# Tuning a nanobody against a Coprobacillaceae DUF2493 protein

The target was a DUF2493 domain-containing protein from Coprobacillaceae.

Target sequence: MAKVVIAGPRNFTNKEFIFSKLLELEILYHDGKDWTEIVEGGAKGVDTIAKQYAEEFSYPLKEFPADWDKYGKSAGPLRNQQMAEYSDVLIAFYNGSRGTSNIIKQAMQHGLTIHIIPIQ

Starting nanobody, numbered sequentially: QVQLQQSGGGLVQAGGSLRLSCAASGRISDNYMFGWFRQAPGKEREFVGGILLGYDITTYADSVRGRFTISRDDAKATVYLQMNSLKPEDTAVYYCATTRQGVRVTNFEEWAIWGQGTQVTVSS

In silico complex, binder last:
């Protein structure tokens, strides 16, 4: 049973690609039966599409928004730490962005299973 | 078949430094990662730190963060572990390993290919 973080850049919006990769990965998890919850960080781009995926495929959703007004530059990393502590699997769509690098590093540290999907 | 050859290690006084090397005998695919583990007598093998080679992202166990650094030399197909400010509790056999992604990087049972191990002993 696994809580799955889906993460990636704010400017990657290819829904069909993201959905196809998530469907492929479900095969490794008993056709999605092991996924108890989808987790995302409330940003634009990949996070928004992860929310759409949870809605379309009827997964429970847990959103961890960053509080930029309260924490400034630390808001993203603090939110990413919360997600890594809460979750079991990371699926990251990755083009080198700093925000996605941060969640990958935190997921490695917290012992999450990690899937990196390279994008442009 | 890829093999990992370790070198470095030895005896050092507390506060000292050592650099461990892990050389691959052949090409490692971009979707592989390298990790360092250690095993003290009577303990289970534990994660020390790792690097995602294609992305140059590193992470470290809390017990070594700020003291240990992973680096690489792609021309030599070699990954290094620089160990600074060594403590007696760092005494262990150190192993490098490589595996495909899609695993829990801190779980030694999910790593596929292992180096032979090298002893690090830190005297007080």
């Amino acid at each position: 049973m696994a809580k799955v973080v889906i993460a990636g850049p704010r400017n990657f919006t290819n829904k069909e690609f993201i959905f196809s990769k998530l469907l492929e990965l479900e095969i490794l998890y008993h056709d999605g039966k092991d996924w108890t919850e989808i987790v995302e960080g409330g940003a634009k781009g990949v996070d928004t599409i992860a929310k759409q995926y949870a809605e379309e495929f009827s997964y429970p959703l847990k959103e961890f928004p960053a509080d930029w007004d309260k924490y400034g530059k630390s808001a993203g990393p603090l939110r990413n730490q919360q997600m890594a502590e809460y979750s079991d699997v990371l699926i990251a769509f990755y083009n080198g962005s700093r925000g996605t690098s941060n969640i990958i590093k935190q997921a490695m540290q917290h012992g999450l299973t990690i899937h990196i999907i390279p994008i442009q | 078949q890829v093999q990992l050859q370790q070198s470095g290690g030895g005896l050092v006084q507390a506060g000292g430094s050592l650099r461990l090397s892990c050389a691959a005998s052949g090409r490692i695919s971009d979707n592989y990662m390298f990790g360092w583990f250690r095993q003290a007598p009577g303990k289970e093998r534990e994660f020390v730190g790792g690097i995602l080679l294609g992305y140059d992202i590193t992470t470290y166990a809390d017990s070594v963060r700020g003291r240990f650094t992973i680096s690489r030399d792609d021309a030599k197909a070699t990954v290094y572990l620089q160990m600074n400010s060594l403590k007696p509790e760092d005494t262990a056999v150190y192993y490098c390993a490589t595996t495909r992604q899609g695993v829990r990087v801190t779980n030694f049972e999910e790593w596929a290919i292992w180096g032979q191990g090298t002893q690090v002993t830190v005297s007080s």

All structures and binding outcomes here were computational predictions, and none was measured.

## CDR3 and the neighbouring CDR2 contacts

Round 1 gave the binder Asn31→Asp + Thr106→Asn, and its predicted affinity rose. Position 31, in CDR1, had no stable target contact either way. In CDR3, Thr106 had rested against the target's loop residue Gly111, whereas Asn only grazed it and Gln109. These contacts did not explain the gain, but both changes were carried forward as the running best.

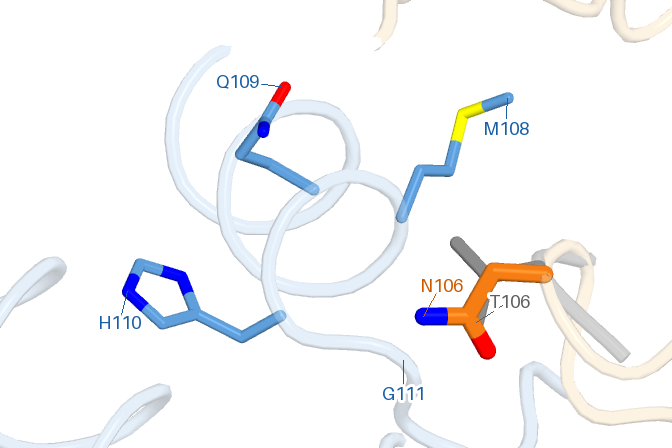
Thr106→Asn beside target Met108, Gln109, His110 and Gly111, with the old side chain gray, the new one orange and the target's residues blue. Throughout, dashed lines are the polar contacts of just the one model drawn; a bond that most other predictions lack is treated as absent in the text.

Round 2 was Leu52→Phe + Phe108→Leu, and the predicted verdict was an impaired binder, so neither stayed. In CDR2, Leu52 had touched the target's helical Met108, and Phe also reached target Ile104, Ile114 and Ile116. Binder position 108 stayed out of contact. Binder Val103 lost its backbone hydrogen bond to target Ile114, which may have outweighed the extra packing.

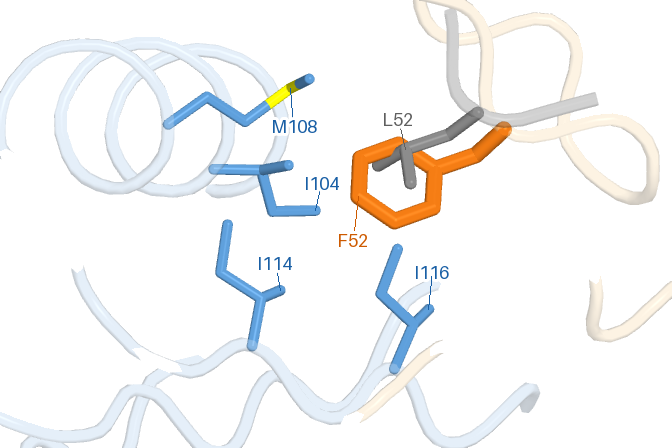
Leu52→Phe among target Ile104, Met108, Ile114 and Ile116.

Against the running best, round 3's Gln101→Glu + Asn106→Thr lost heavily on predicted binding and was dropped. Binder Gln101 had packed against target Ile116 and hydrogen-bonded to its backbone. Glu, which lacks the amide's hydrogen-bond donor, held no lasting contact, and Thr106 only brushed target Thr113. New contacts formed around CDR2, but binder Val103 again lost its backbone bond, suggesting a looser hold on the target's strand.

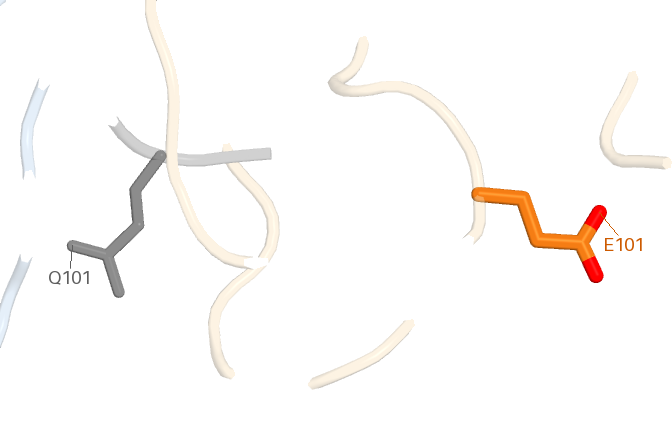
Gln101→Glu, with the old binder laid onto the new pose and no target residue near enough to draw.

Think of round 4's Gly50→Leu + Arg104→Lys as a predicted downgrade, which was not kept. Leu50 settled against target Met108, while binder Val105 shifted from that residue to target Gly111. Binder Arg104 had lain along target Gly111, Leu112 and Thr113, which Lys only skimmed, and the Val103 bond disappeared. The added bulk may have displaced CDR3, though neither change was isolated.

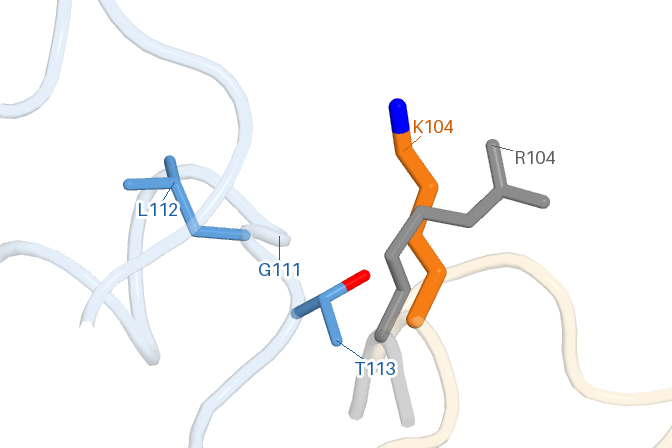
Arg104→Lys beside target Gly111, Leu112 and Thr113.

Round 5 assessed Ile57→Glu + Gly102→Asn, and the modelled binder fell far short of the running best, which stood. Binder Ile57 had packed against target Tyr94, Ile104 and Lys105, while Gly102 had paired backbones with target Ile114. The variant could not be placed reliably, so its contacts were unknown. A charge on a largely nonpolar patch and the loss of glycine's flexibility were both plausible costs.

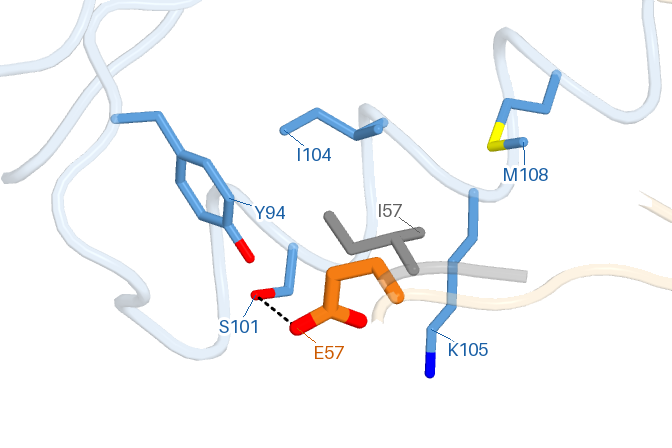
Ile57→Glu with target Tyr94, Ser101, Ile104, Lys105 and Met108.

Relative to the running best, round 6's Thr99→Val seemed to leave predicted complex formation about the same, and it was not adopted. Neither side chain held a target contact at this CDR3 position, so trading a hydroxyl for a methyl apparently mattered little.

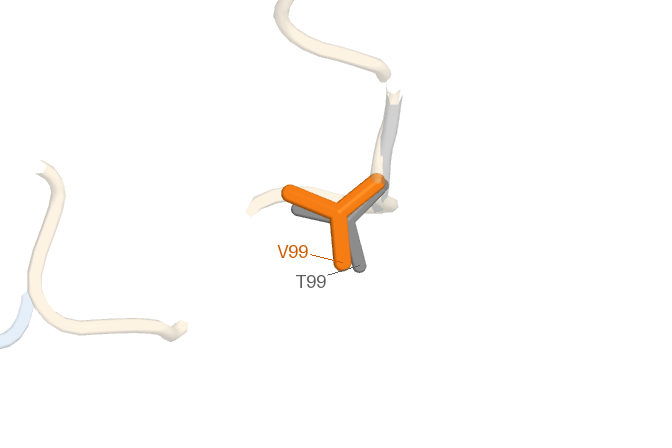
Thr99→Val, with no target residue near enough to draw.

With Val103→Leu in round 7, the binder's expected affinity fell, so Val stayed. The backbone bond to target Ile114 gave way to glancing contacts with Leu112, Thr113 and Ile114, although binder Asn106 gained packing on target Gly111. Beta-branched valine favors an extended backbone, which may have helped it pair with the target's strand.

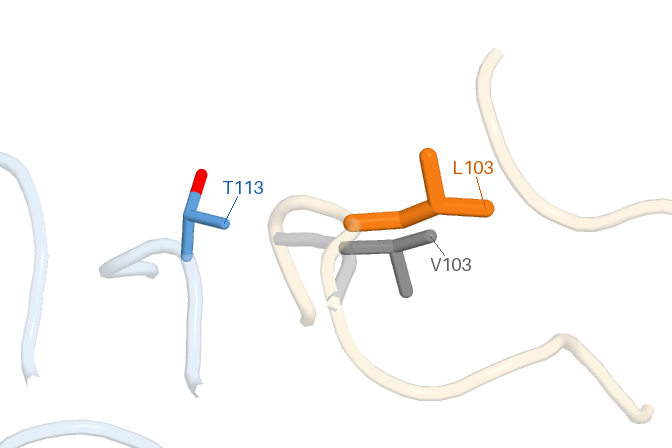
Val103→Leu beside target Thr113.

## CDR2 and positions around the contact surface

Round 8 was Met33→Val + Tyr55→Pro, and the predicted verdict was a greatly improved binder, which became the running best. Position 33, in CDR1, had no persistent contact before or after. Pro55 covered the same target strand residues as Tyr had, Tyr94 and Ile116. Nearby, binder Ile57 gained target Ser101, and the Thr58 backbone hydrogen-bonded to target Lys105. Compact, rigid proline may have seated CDR2 better against the helix.

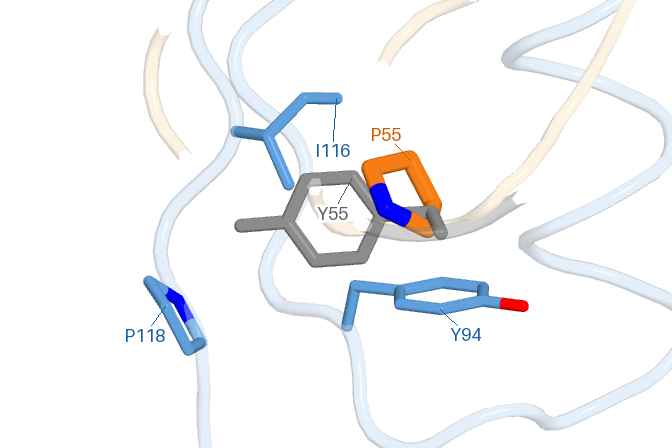
Tyr55→Pro beside target Tyr94, Ile116 and Pro118.

Against the running best, round 9's Ile51→Asn + Arg104→Lys roughly tied on predicted binding and was set aside. Asn51 gained a faint contact with target Met108, and binder Thr58 lost its hydrogen bond. This time Lys preserved arginine's packing along target Gly111, Leu112 and Thr113, suggesting that either long, basic side chain could serve.

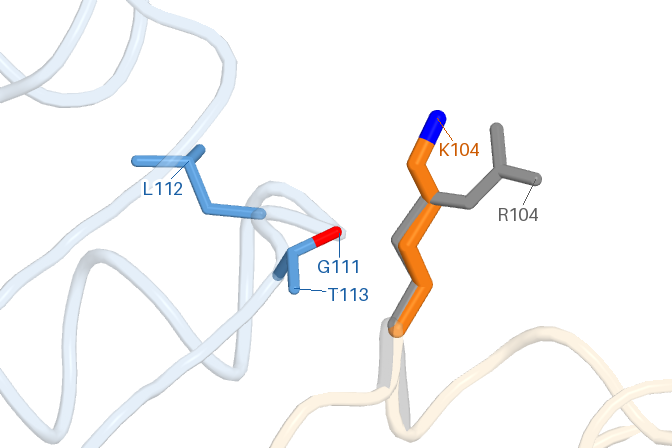
Arg104→Lys alongside target Gly111, Leu112 and Thr113.

Think of round 10's Trp111→Tyr as a predicted upgrade, which joined the running best. Neither aromatic residue at this CDR3 position had a steady target contact, but binder Leu52 gained packing against target Ile114. Any benefit was probably indirect, perhaps through how the loops sat.

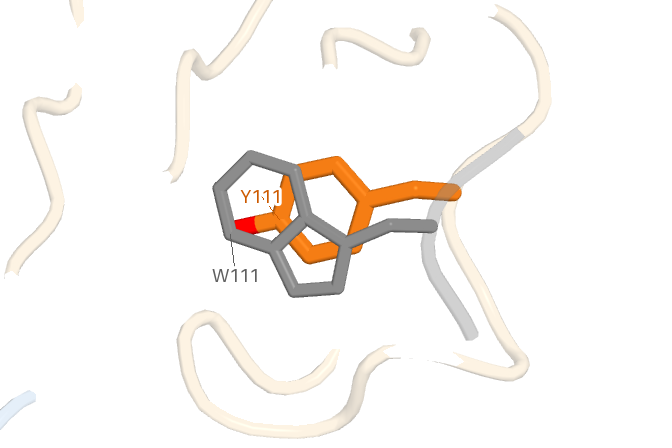
Trp111→Tyr, with no target residue within drawing range.

## The target's strands, helix and connecting loop

Round 11 assessed Leu52→Val + Gly102→Leu; the modelled binder badly underperformed the running best and was discarded. Val52 kept target Met108 but exchanged Ile114 for Ile116. Leu102 retained the backbone bond to target Ile114 and added packing on Tyr29, Thr113 and His115. The contacts did not explain so large a loss, though strain from replacing glycine would fit round 5 too.

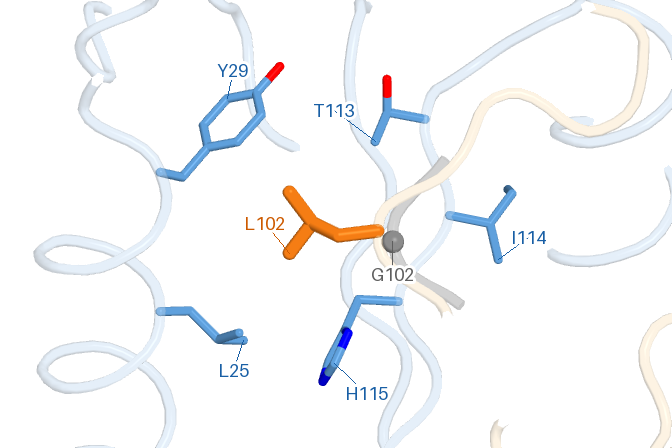
Gly102→Leu among target Leu25, Tyr29, Thr113, Ile114 and His115.

Relative to the running best, round 12's Pro55→Tyr was predicted to disfavor complex formation, so Pro stayed. Tyr still lay against target Tyr94 and Ile116, but binder Leu52 lost target Ile114, and binder Ile57 traded target Ser101 for Tyr94. This reversal isolated a benefit from proline, probably in positioning its neighbours.

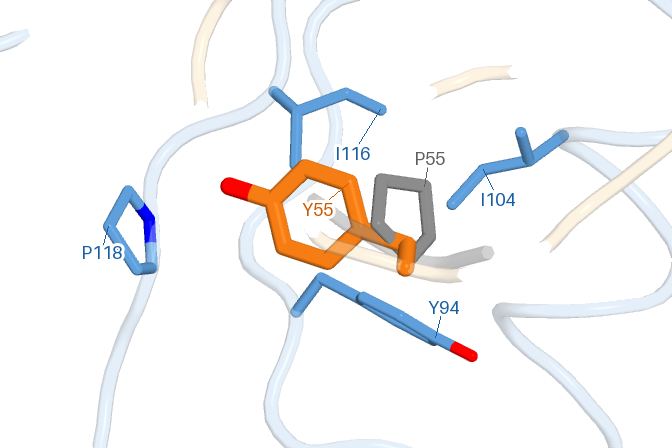
Pro55→Tyr beside target Tyr94, Ile104, Ile116 and Pro118.

When the binder carried Ile57→Leu + Arg104→Leu in round 13, its expected affinity fell sharply, and neither change was kept. Leu57 held target Ser101, Ile104 and Lys105 but lost Met108, as did binder Val105. Leu104 retained only target Leu112 from the stretch arginine had covered. Either poorer fit could have contributed.

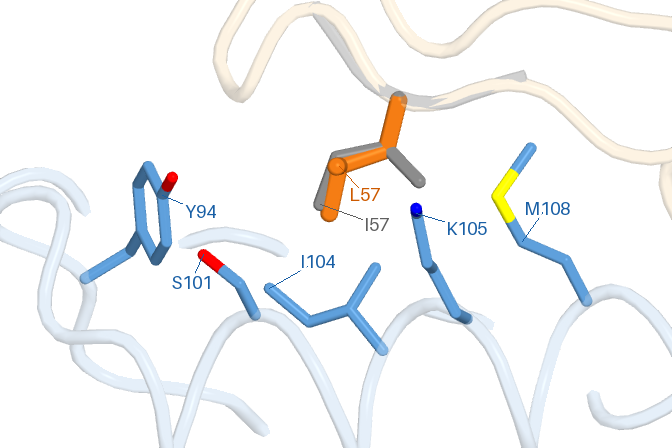
Ile57→Leu among target Tyr94, Ser101, Ile104, Lys105 and Met108.

Round 14 was Pro55→Tyr + Arg104→Val, and the predicted verdict was a severely impaired binder, leaving the running best unchanged. The CDR2 shifts of round 12 returned, and binder Gln101 lost target His115. Val104 still contacted target Gly111, Leu112 and Thr113. Since the loss exceeded that from Tyr alone, arginine's length or charge probably mattered.

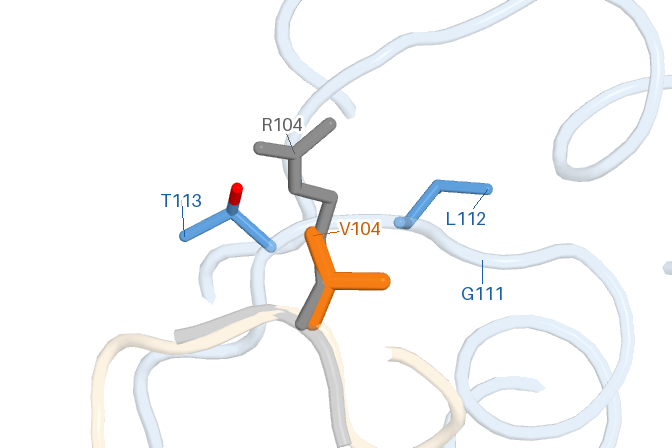
Arg104→Val beside target Gly111, Leu112 and Thr113.

Against the running best, round 15's Leu52→Glu + Asn106→Lys came out about level on predicted binding and was not adopted. Glu52 kept target Met108 and swapped Ile114 for Ile116, while binder Pro55 gained target Ile104. Where Asn106 had grazed target Gly111, Lys packed against Gln109 and hydrogen-bonded to its backbone. The changes may have been harmless individually or may have cancelled out.

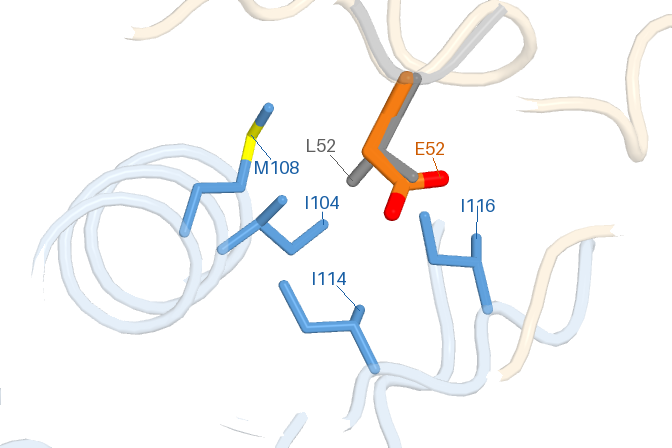
Leu52→Glu among target Ile104, Met108, Ile114 and Ile116.

## The interface as a whole

The overall best came from round 10 and carried Asn31→Asp + Met33→Val + Tyr55→Pro + Thr106→Asn + Trp111→Tyr. It was predicted to bind far better than the start, with a confidently modelled interface.

Final sequence: QVQLQQSGGGLVQAGGSLRLSCAASGRISDDYVFGWFRQAPGKEREFVGGILLGPDITTYADSVRGRFTISRDDAKATVYLQMNSLKPEDTAVYYCATTRQGVRVNNFEEYAIWGQGTQVTVSS

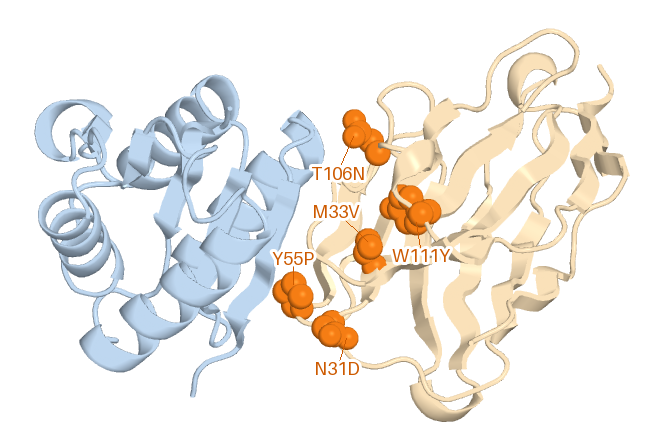
The final complex, with the target pale blue, the binder pale orange and side chains that differ from the start as orange spheres.

The predictions favored a CDR3 that paired with the target's strand: Gly102 and Val103 bonding to the backbone of target Ile114, and the Gln101 amide reaching target Ile116. Along the target's loop, they preferred a long, basic residue at binder position 104.

In CDR2, they favored Pro55 against target Tyr94 and Ile116, and nonpolar Ile57 on the helix, with the Thr58 backbone bonding to target Lys105. Binder Leu52, Ile57, Thr59 and Val105 surrounded target Met108. Outside the contact surface, Tyr was preferred to Trp at binder position 111.

The clearest binder residues to avoid were Tyr55 and Leu103. Replacing Gln101, Gly102 or Ile57, or making position 104 aliphatic, also looked risky, though only in paired changes. Extra packing was no guarantee of better predicted binding, and every variant seen to lose the backbone bond at binder position 103 fared worse.